The surface that this nanobody covered on its target, an SRPBCC family protein from Halobacteria, combined a helix rich in charged residues, strands bearing aromatic side chains, and neighbouring loops.

The target sequence was: MDEPAAPIDEPALEAIRDLAQTHSLVNRIQTEQTGSTLSLLIVDLDRDRYPDQVADVRLEIQWYRNDDYNFHYVEHQSSNRVWQCRWDRHPNSHTTRAHFHPPPDASAADAVADQPPDRHPSALFTRTMANARDRISDLWETVE

The nanobody binder started as: EVQLVESGGGLVQAGGSLRLSCVASGITLHLGYTAWYRQPPGNERDWVATIFYSDTYYADSVKGRFTVSRDNAKNTLYLQMNSLEPEDTATYYCWDQYRQIWGQGTLVTVSS

Predicted starting complex, target first:
């Protein structure tokens, strides 16, 4: 596995985990390690909040000591389709360092510049969860 | 039929303001990712601004001057353009990601 330019910011990931533990959309939280170092936070969202066509939904989070980050929202739909989007911060020659990969594929070719109001882990997590809430509402409107 | 129709373009002097509209039929704009692009004369189409649910995203060249918004009751996407510069001269297009469709475009000319 290629390492990013900066190491993982474990305190930042722990702050996000604390927020996620109390969020009403969160079902459970998992972590992945590389050696003894926390490398990925996985936040499983409450599938019961979603229409039946969404079989599984989660948020995958990385945060680095230079404030680079990845917030990856993934729905595995019962049709075996994947619907995903991603908020990134890392060096990029074609767009700003902070950028958004829109749904449904989160493709690099479609990335657009992002200007988050605050580069704090808690603020970015809160924005991402607000998007999940809007997505849930959107999905239910299409069912009805 | 599924359609996006832009309007509101025209000739405006540098420093002026203009509001573009994109009216959708056959799709519902609040259910996804919609965006404004522009094509300057003789150039490729460039991304300008996106609205995705409650979030907005802007190209650096327009940040602070342009505001994208949506009126769900009218199924209409707006682009408010302030402090216009001659470099903003382009045909402006509305884009819906889900259906992958473009509008026909509306021409904005900014004179010095």
């Amino acid at each position: 596995m290629d390492e990013p330019a900066a190491p993982i910011d474990e305190p930042a990931l722990e702050a996000i985990r604390d927020l996620a533990q109390t969020h009403s959309l969160v079902n459970r939280i998992q972590t992945e390690q590389t050696g003894s170092t926390l490398s990925l936070l996985i936040v499983d969202l409450d599938r019961d909040r979603y229409p039946d066509q969404v079989a599984d939904v989660r948020l995958e989070i990385q945060w680095y000591r230079n404030d680079d980050y990845n917030f990856h929202y993934v729905e595995h739909q019962s049709s075996n389709r994947v619907w995903q989007c991603r908020w990134d911060r890392h060096p990029n020659s074609h767009t700003t360092r902070a950028h958004f990969h829109p749904p449904p594929d989160a493709s690099a070719a479609d990335a657009v510049a992002d200007q988050p109001p605050d580069r704090h882990p808690s603020a970015l997590f809160t924005r991402t969860m607000a998007n999940a809430r809007d997505r849930i509402s959107d999905l239910w409107e299409t069912v009805e | 039929e599924v359609q996006l129709v832009e309007s509101g373009g025209g000739l405006v002097q540098a420093g002026g303001s203009l509001r573009l509209s994109c009216v959708a039929s056959g799709i519902t704009l609040h259910l996804g990712y919609t965006a404004w692009y522009r094509q300057p004369p003789g150039n490729e189409r460039d991304w300008v601004a996106t609205i995705f649910y409650s979030d907005t995203y802007y190209a650096d060249s327009v940040k602070g001057r342009f505001t994208v918004s949506r009126d769900n009751a009218k199924n209409t996407l707006y682009l408010q353009m302030n402090s216009l510069e001659p470099e903003d001269t382009a045909t402006y297009y509305c884009w819906d990601q889900y259906r992958q469709i473009w509008g026909q475009g509306t021409l904005v000319t900014v004179s010095s």

Residues are numbered sequentially along each chain, without an antibody numbering scheme. All the structures and outcomes I describe were computed, and none was measured.

## Candidate 1

We began in the binder's CDR2, with tyrosine 57 to asparagine and tyrosine 58 to phenylalanine. Tyr57 had hydrogen-bonded to target Trp87 and rested against Phe100, Val112 and Asp114, while Tyr58 had made a backbone hydrogen bond to target Gln115.

Versus the starting design, this variant was predicted to be much the weaker binder. No reliable pose emerged. Losing the well-connected ring at 57 was a plausible cause, though the mutations were not separated.

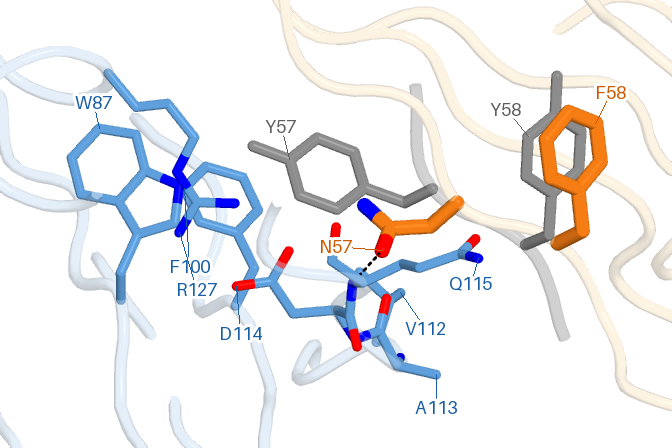
Tyrosine 57 to asparagine and tyrosine 58 to phenylalanine, with old side chains gray, new ones orange, and target residues, including Trp87, Phe100 and Gln115, blue. Each close-up shows one of several predicted models, with close polar atoms joined by dashes; the discussion ignores those that don't recur across predictions.

## Candidate 2

Next came serine 54 to tyrosine and tyrosine 58 to tryptophan. The serine had hydrogen-bonded to target Asp134, and the tyrosine's backbone to Gln115.

With these mutations, the modelled association seemed to deteriorate. Tyr54 lay against Asp134 without the hydrogen bond. Trp58 kept the backbone bond and leaned on Gln115, which binder Lys63 stopped touching. The added bulk apparently did not repay those losses.

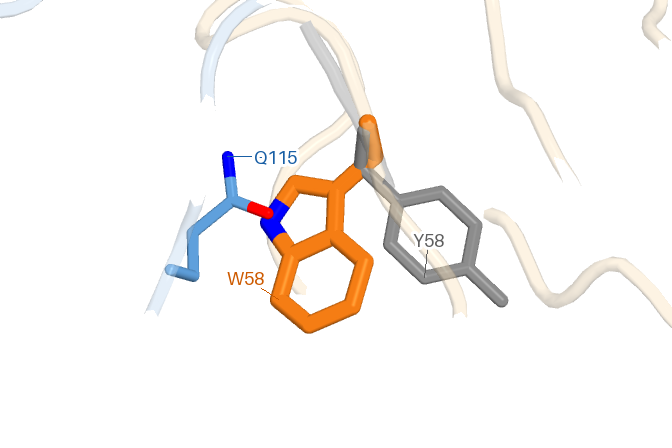
Tyrosine 58 to tryptophan, beside target Gln115.

## Candidate 3

In CDR1, the mutation was leucine 31 to lysine. The leucine had sat against Asp138 on the target helix.

The prediction classed it as affinity-enhancing, and this became the current lead. Lys31 formed a salt bridge with target Glu141, while binder His30 lost its hydrogen bond to that residue. A positive charge probably suited this acidic stretch better than a hydrocarbon did.

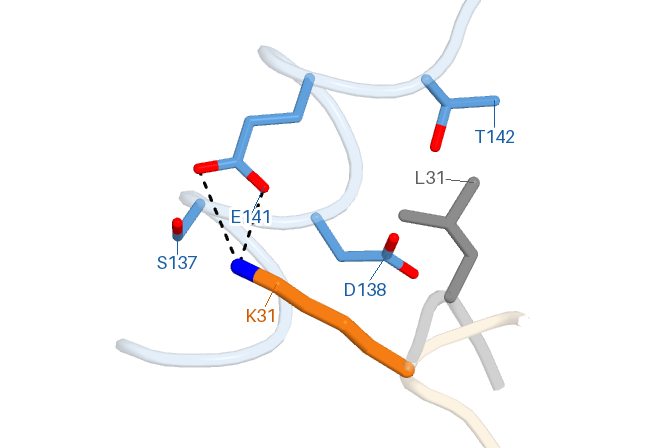
Leucine 31 to lysine, near target Asp138 and Glu141.

## Candidate 4

Then came tyrosine 53 to lysine in CDR2. The tyrosine had lain across target Asp134, Arg135 and Asp138, hydrogen-bonding to the last.

As I read the prediction, this was a large loss for binding. The binder could not be placed with confidence. Despite the nearby acids, a flexible lysine presumably could not replace a flat ring and its hydroxyl.

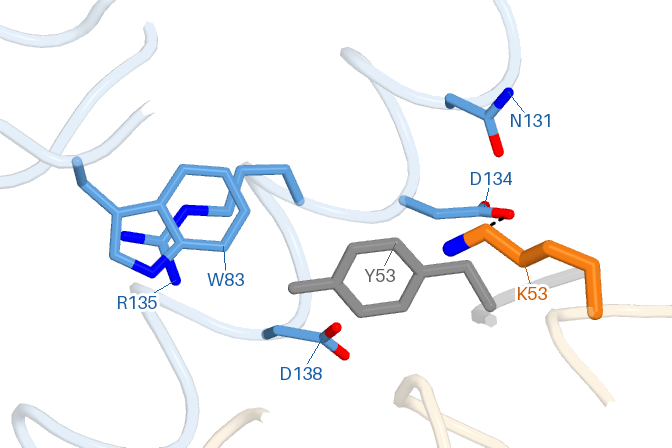
Tyrosine 53 to lysine, with target Asp134, Arg135 and Asp138.

## Candidate 5

This candidate combined histidine 30 to arginine in CDR1 with aspartate 55 to glutamate in CDR2. The histidine had only grazed target Asp138 and Thr142; the aspartate had touched Arg127 and hydrogen-bonded to Asn131.

With both in place, the binder was predicted to outperform the current lead, and both were kept. Arg30 made a salt bridge to Asp138 and contacted Thr142, though it approached the target's positive Arg135. Glu55 retained only the Arg127 contact. The bridge may have outweighed these costs, but neither mutation was tested alone.

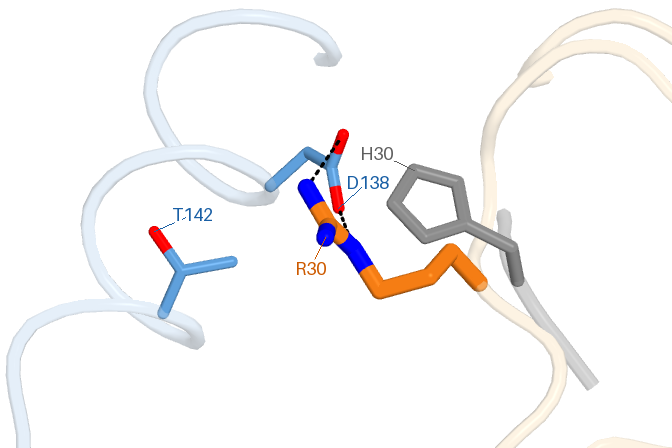
Histidine 30 to arginine, near target Asp138 and Thr142.

## Candidate 6

Phenylalanine 52 to alanine came with tyrosine 58 to phenylalanine, both in CDR2. Phe52 had nestled among target Trp83, Cys85, Phe100 and Pro103, and Tyr58 had its backbone bond to Gln115.

Against the current lead, this was probably a far weaker binder, according to the prediction. It found no convincing pose. I suspected that alanine left the hydrophobic patch uncovered, since a backbone bond at 58 should not need a hydroxyl.

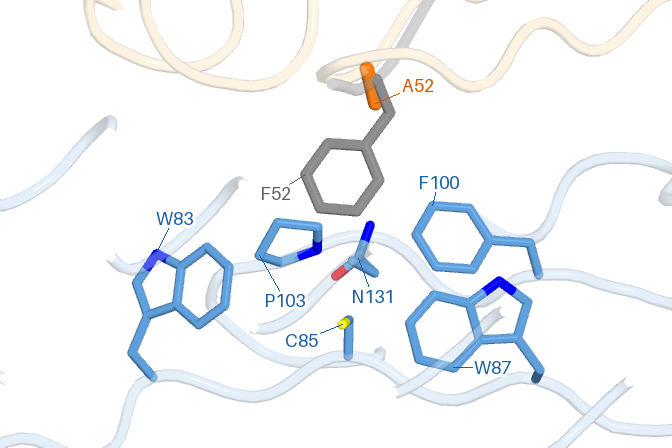
Phenylalanine 52 to alanine, laid onto the earlier design's pose, with target Trp83, Phe100 and Pro103.

## Candidate 7

Back in CDR1, we had lysine 31 to leucine and tyrosine 33 to isoleucine. The lysine had paired with target Glu141 and hydrogen-bonded to Ser137; the tyrosine had covered Phe100 and Pro102.

Here the computed association seemed to deteriorate sharply. Leu31 touched only target Thr142, and Ile33 met Pro102 and Pro103, leaving Phe100. Undoing the helpful lysine likely explained part of the drop, and losing the ring may have added to it.

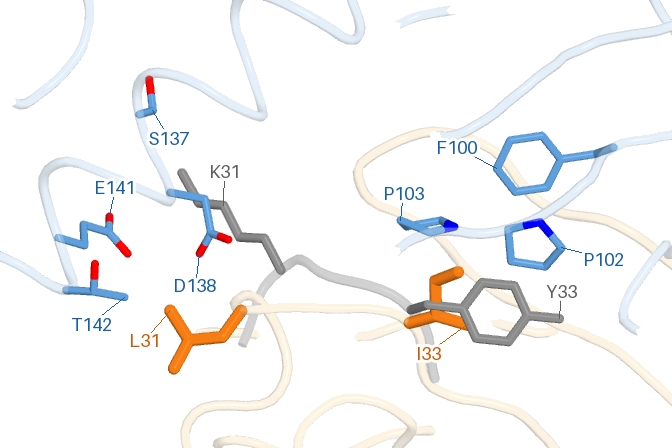
Lysine 31 to leucine and tyrosine 33 to isoleucine, with target Phe100, Pro102 and Glu141.

## Candidate 8

Tyrosine 53 to arginine was paired with serine 54 to valine. Both old residues had engaged the target helix, hydrogen-bonding to Asp138 and Asp134 respectively.

The computed verdict was strongly affinity-reducing. With no trustworthy pose, I could only infer that removing both hydroxyls and the ring cost more than arginine's charge could recover.

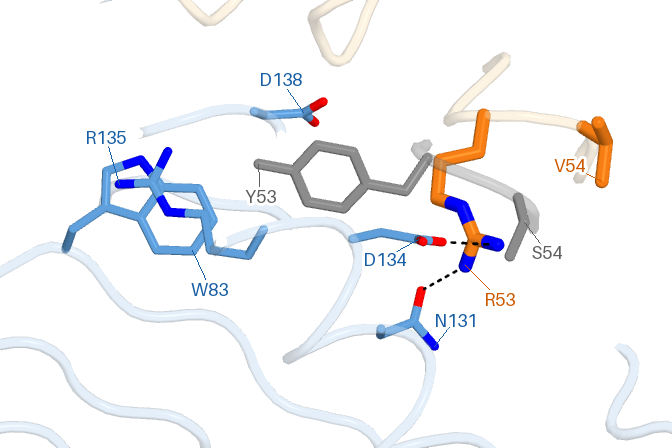
Tyrosine 53 to arginine and serine 54 to valine, near target Asp134, Arg135 and Asp138.

## Candidate 9

Here the mutations were lysine 31 to proline and tyrosine 33 to histidine. The lysine had reached target Ser137 and Glu141, and the tyrosine Phe100 and Pro102.

To my eye, the model showed a loss for binding. Pro31 made no lasting contact, and His33 touched target Pro103. Binder Gln97, in CDR3, lost its hydrogen bond to that proline's backbone, while Phe52 gained contact with target Trp87. That gain apparently could not offset the missing polar interactions.

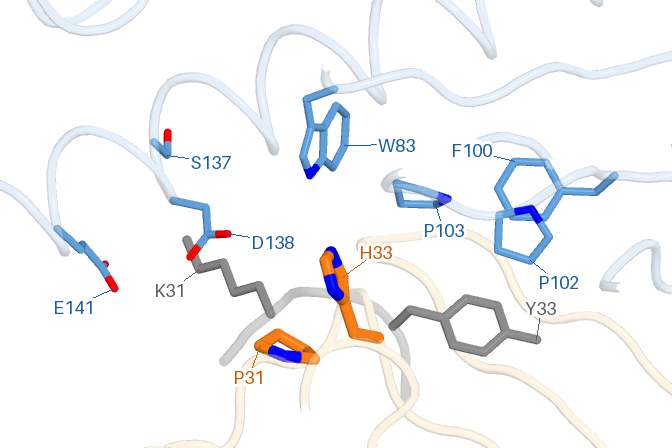
Lysine 31 to proline and tyrosine 33 to histidine, with target Phe100, Pro103 and Glu141.

## Candidate 10

Phenylalanine 52 to isoleucine accompanied tyrosine 58 to phenylalanine. The former residue had occupied the hydrophobic patch around target Trp83 and Phe100, and the latter had bonded to Gln115 through its backbone.

So altered, the binder was predicted to underperform the current lead badly, and its placement was uncertain. A branched hydrophobic side chain may have been no substitute for a flat ring, although the change at 58 could not be cleared of blame.

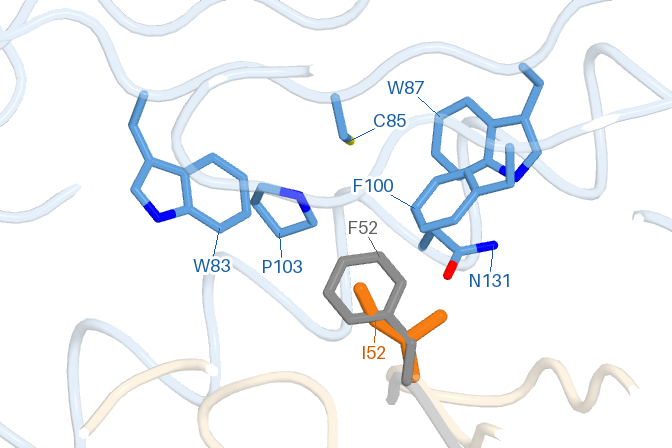
Phenylalanine 52 to isoleucine, among target Trp83, Phe100 and Pro103.

## Candidate 11

Next were lysine 31 to serine and tyrosine 33 to phenylalanine. Again, the lysine's target partners had been Ser137 and Glu141, and the tyrosine's Phe100 and Pro102.

Compared with the current lead, this variant was expected to bind far more weakly. Phe33 kept both ring contacts, but Ser31 merely brushed target Asp138. Binder Arg30 took up a salt bridge with Glu141 and no longer sat close to Arg135. Losing the lysine or the tyrosine's hydroxyl may have mattered, but the contacts did not explain so large a drop.

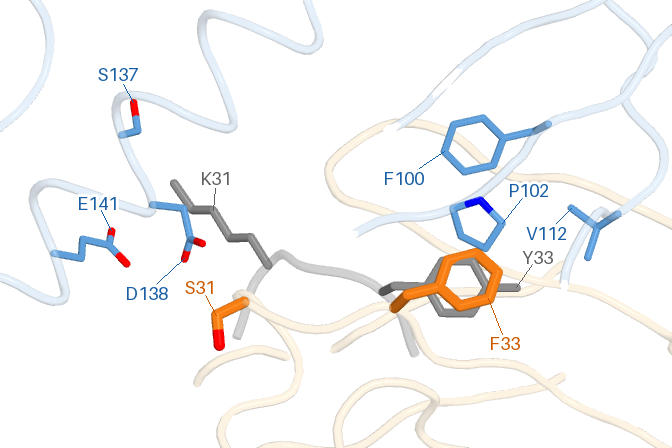
Lysine 31 to serine and tyrosine 33 to phenylalanine, with target Phe100, Pro102, Asp138 and Glu141.

## Candidate 12

This candidate carried threonine 34 to leucine in CDR1 and arginine 99 to histidine in CDR3. Neither old residue had consistently touched the target.

With this pair, the predicted association seemed to improve, and the candidate became the current lead. The new residues made no steady contact either, so the contacts offered no clear explanation. An indirect effect on loop shape was possible.

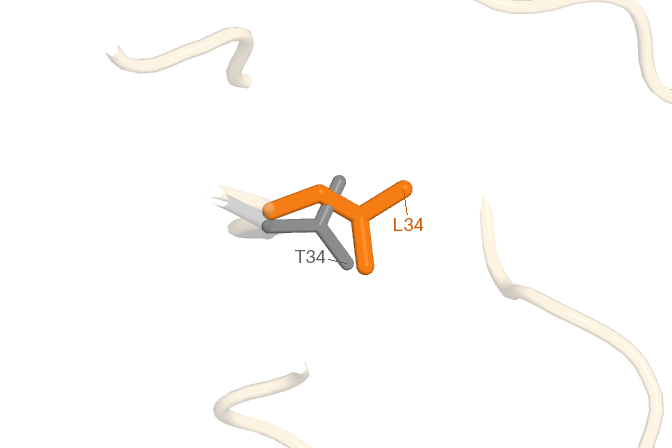
Threonine 34 to leucine, with no target residue near enough to draw.

## Candidate 13

Then came arginine 30 to histidine and lysine 31 to asparagine. In the new lead, the arginine had only skimmed target Asp138 and Thr142, while the lysine still bridged to Glu141.

The pair was computed to be affinity-reducing. His30 lightly touched Asp138, and Asn31 hydrogen-bonded to Glu141. A neutral hydrogen bond was probably worth less here than a charge pair, though position 30 may have contributed.

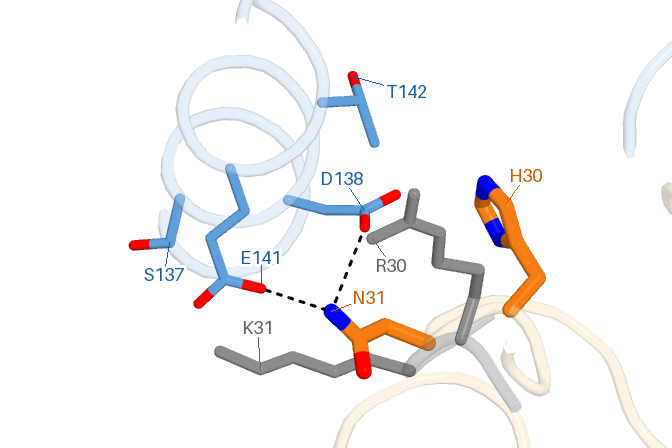
Arginine 30 to histidine and lysine 31 to asparagine, near target Asp138, Glu141 and Thr142.

## Candidate 14

Lysine 31 to leucine was combined with tyrosine 53 to glutamate. The lysine had paired with target Glu141, and the tyrosine had spanned Asp134, Arg135 and Asp138.

The way I saw it, this was a heavy loss for predicted binding. No dependable pose was found. Besides removing a salt bridge and a ring, the mutations probably brought a negative charge up against two aspartates.

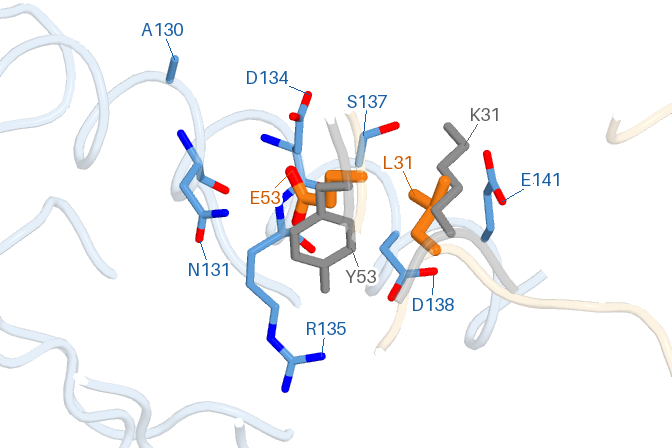
Lysine 31 to leucine and tyrosine 53 to glutamate, laid onto the earlier design's pose, with target Asp134, Asp138 and Glu141.

## Candidate 15

Phenylalanine 52 to tyrosine added a single hydroxyl to a ring that had rested on target Trp83, Phe100 and Pro103.

With tyrosine in place, the modelled binder fell far short of the current lead. The ring kept Phe100 and Pro103 but exchanged Trp83 for Trp87. This hydrophobic patch seemed to accommodate a polar group poorly, and here no second mutation clouded the result.

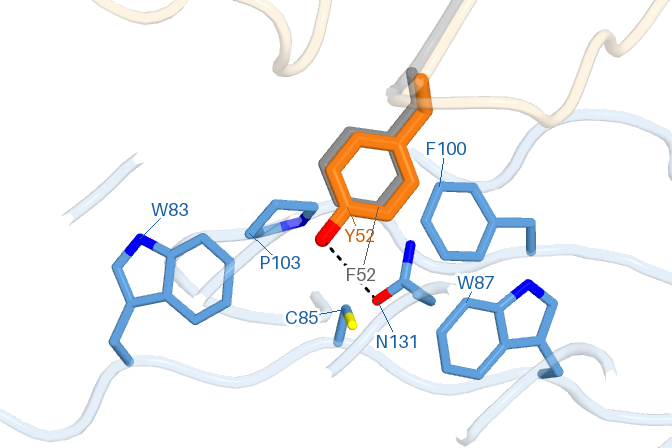
Phenylalanine 52 to tyrosine, among target Trp83, Trp87, Phe100 and Pro103.

## What the predictions favored

The best design was candidate 12, predicted to bind far better than the start. It carried histidine 30 to arginine, leucine 31 to lysine, threonine 34 to leucine, aspartate 55 to glutamate and arginine 99 to histidine.

Its sequence was: EVQLVESGGGLVQAGGSLRLSCVASGITLRKGYLAWYRQPPGNERDWVATIFYSETYYADSVKGRFTVSRDNAKNTLYLQMNSLEPEDTATYYCWDQYHQIWGQGTLVTVSS

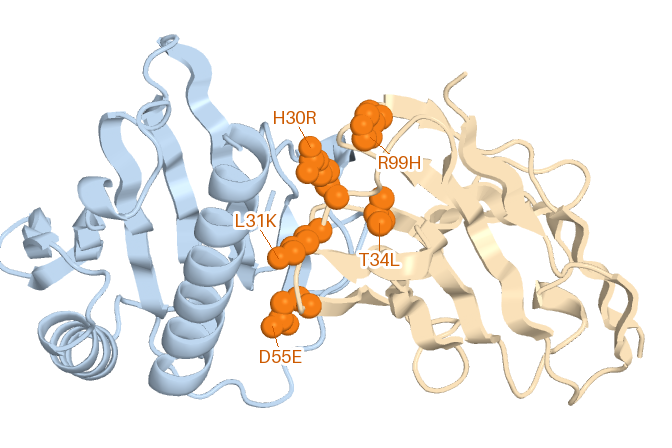
The final complex, with the target pale blue, the binder pale orange, and side chains that differ from the start as orange spheres.

The clearest predicted preferences came from single mutations in the binder: a positive lysine at 31 facing target Glu141, phenylalanine at 52 on the hydrophobic patch, and tyrosine at 53 along the helix. Paired mutations suggested, less firmly, keeping tyrosines at 33, 57 and 58 and a small hydrogen-bonding serine at 54. Binder Trp47, against target Val112 and Ala113, and Gln97, bonded to target Pro103, also contributed contacts but were never varied.

Arg30 with Glu55, and Leu34 with His99, were favored as pairs. The predictions argued against removing the charge at 31, replacing the ring at 53 with a charge of either sign, and making 52 smaller or more polar.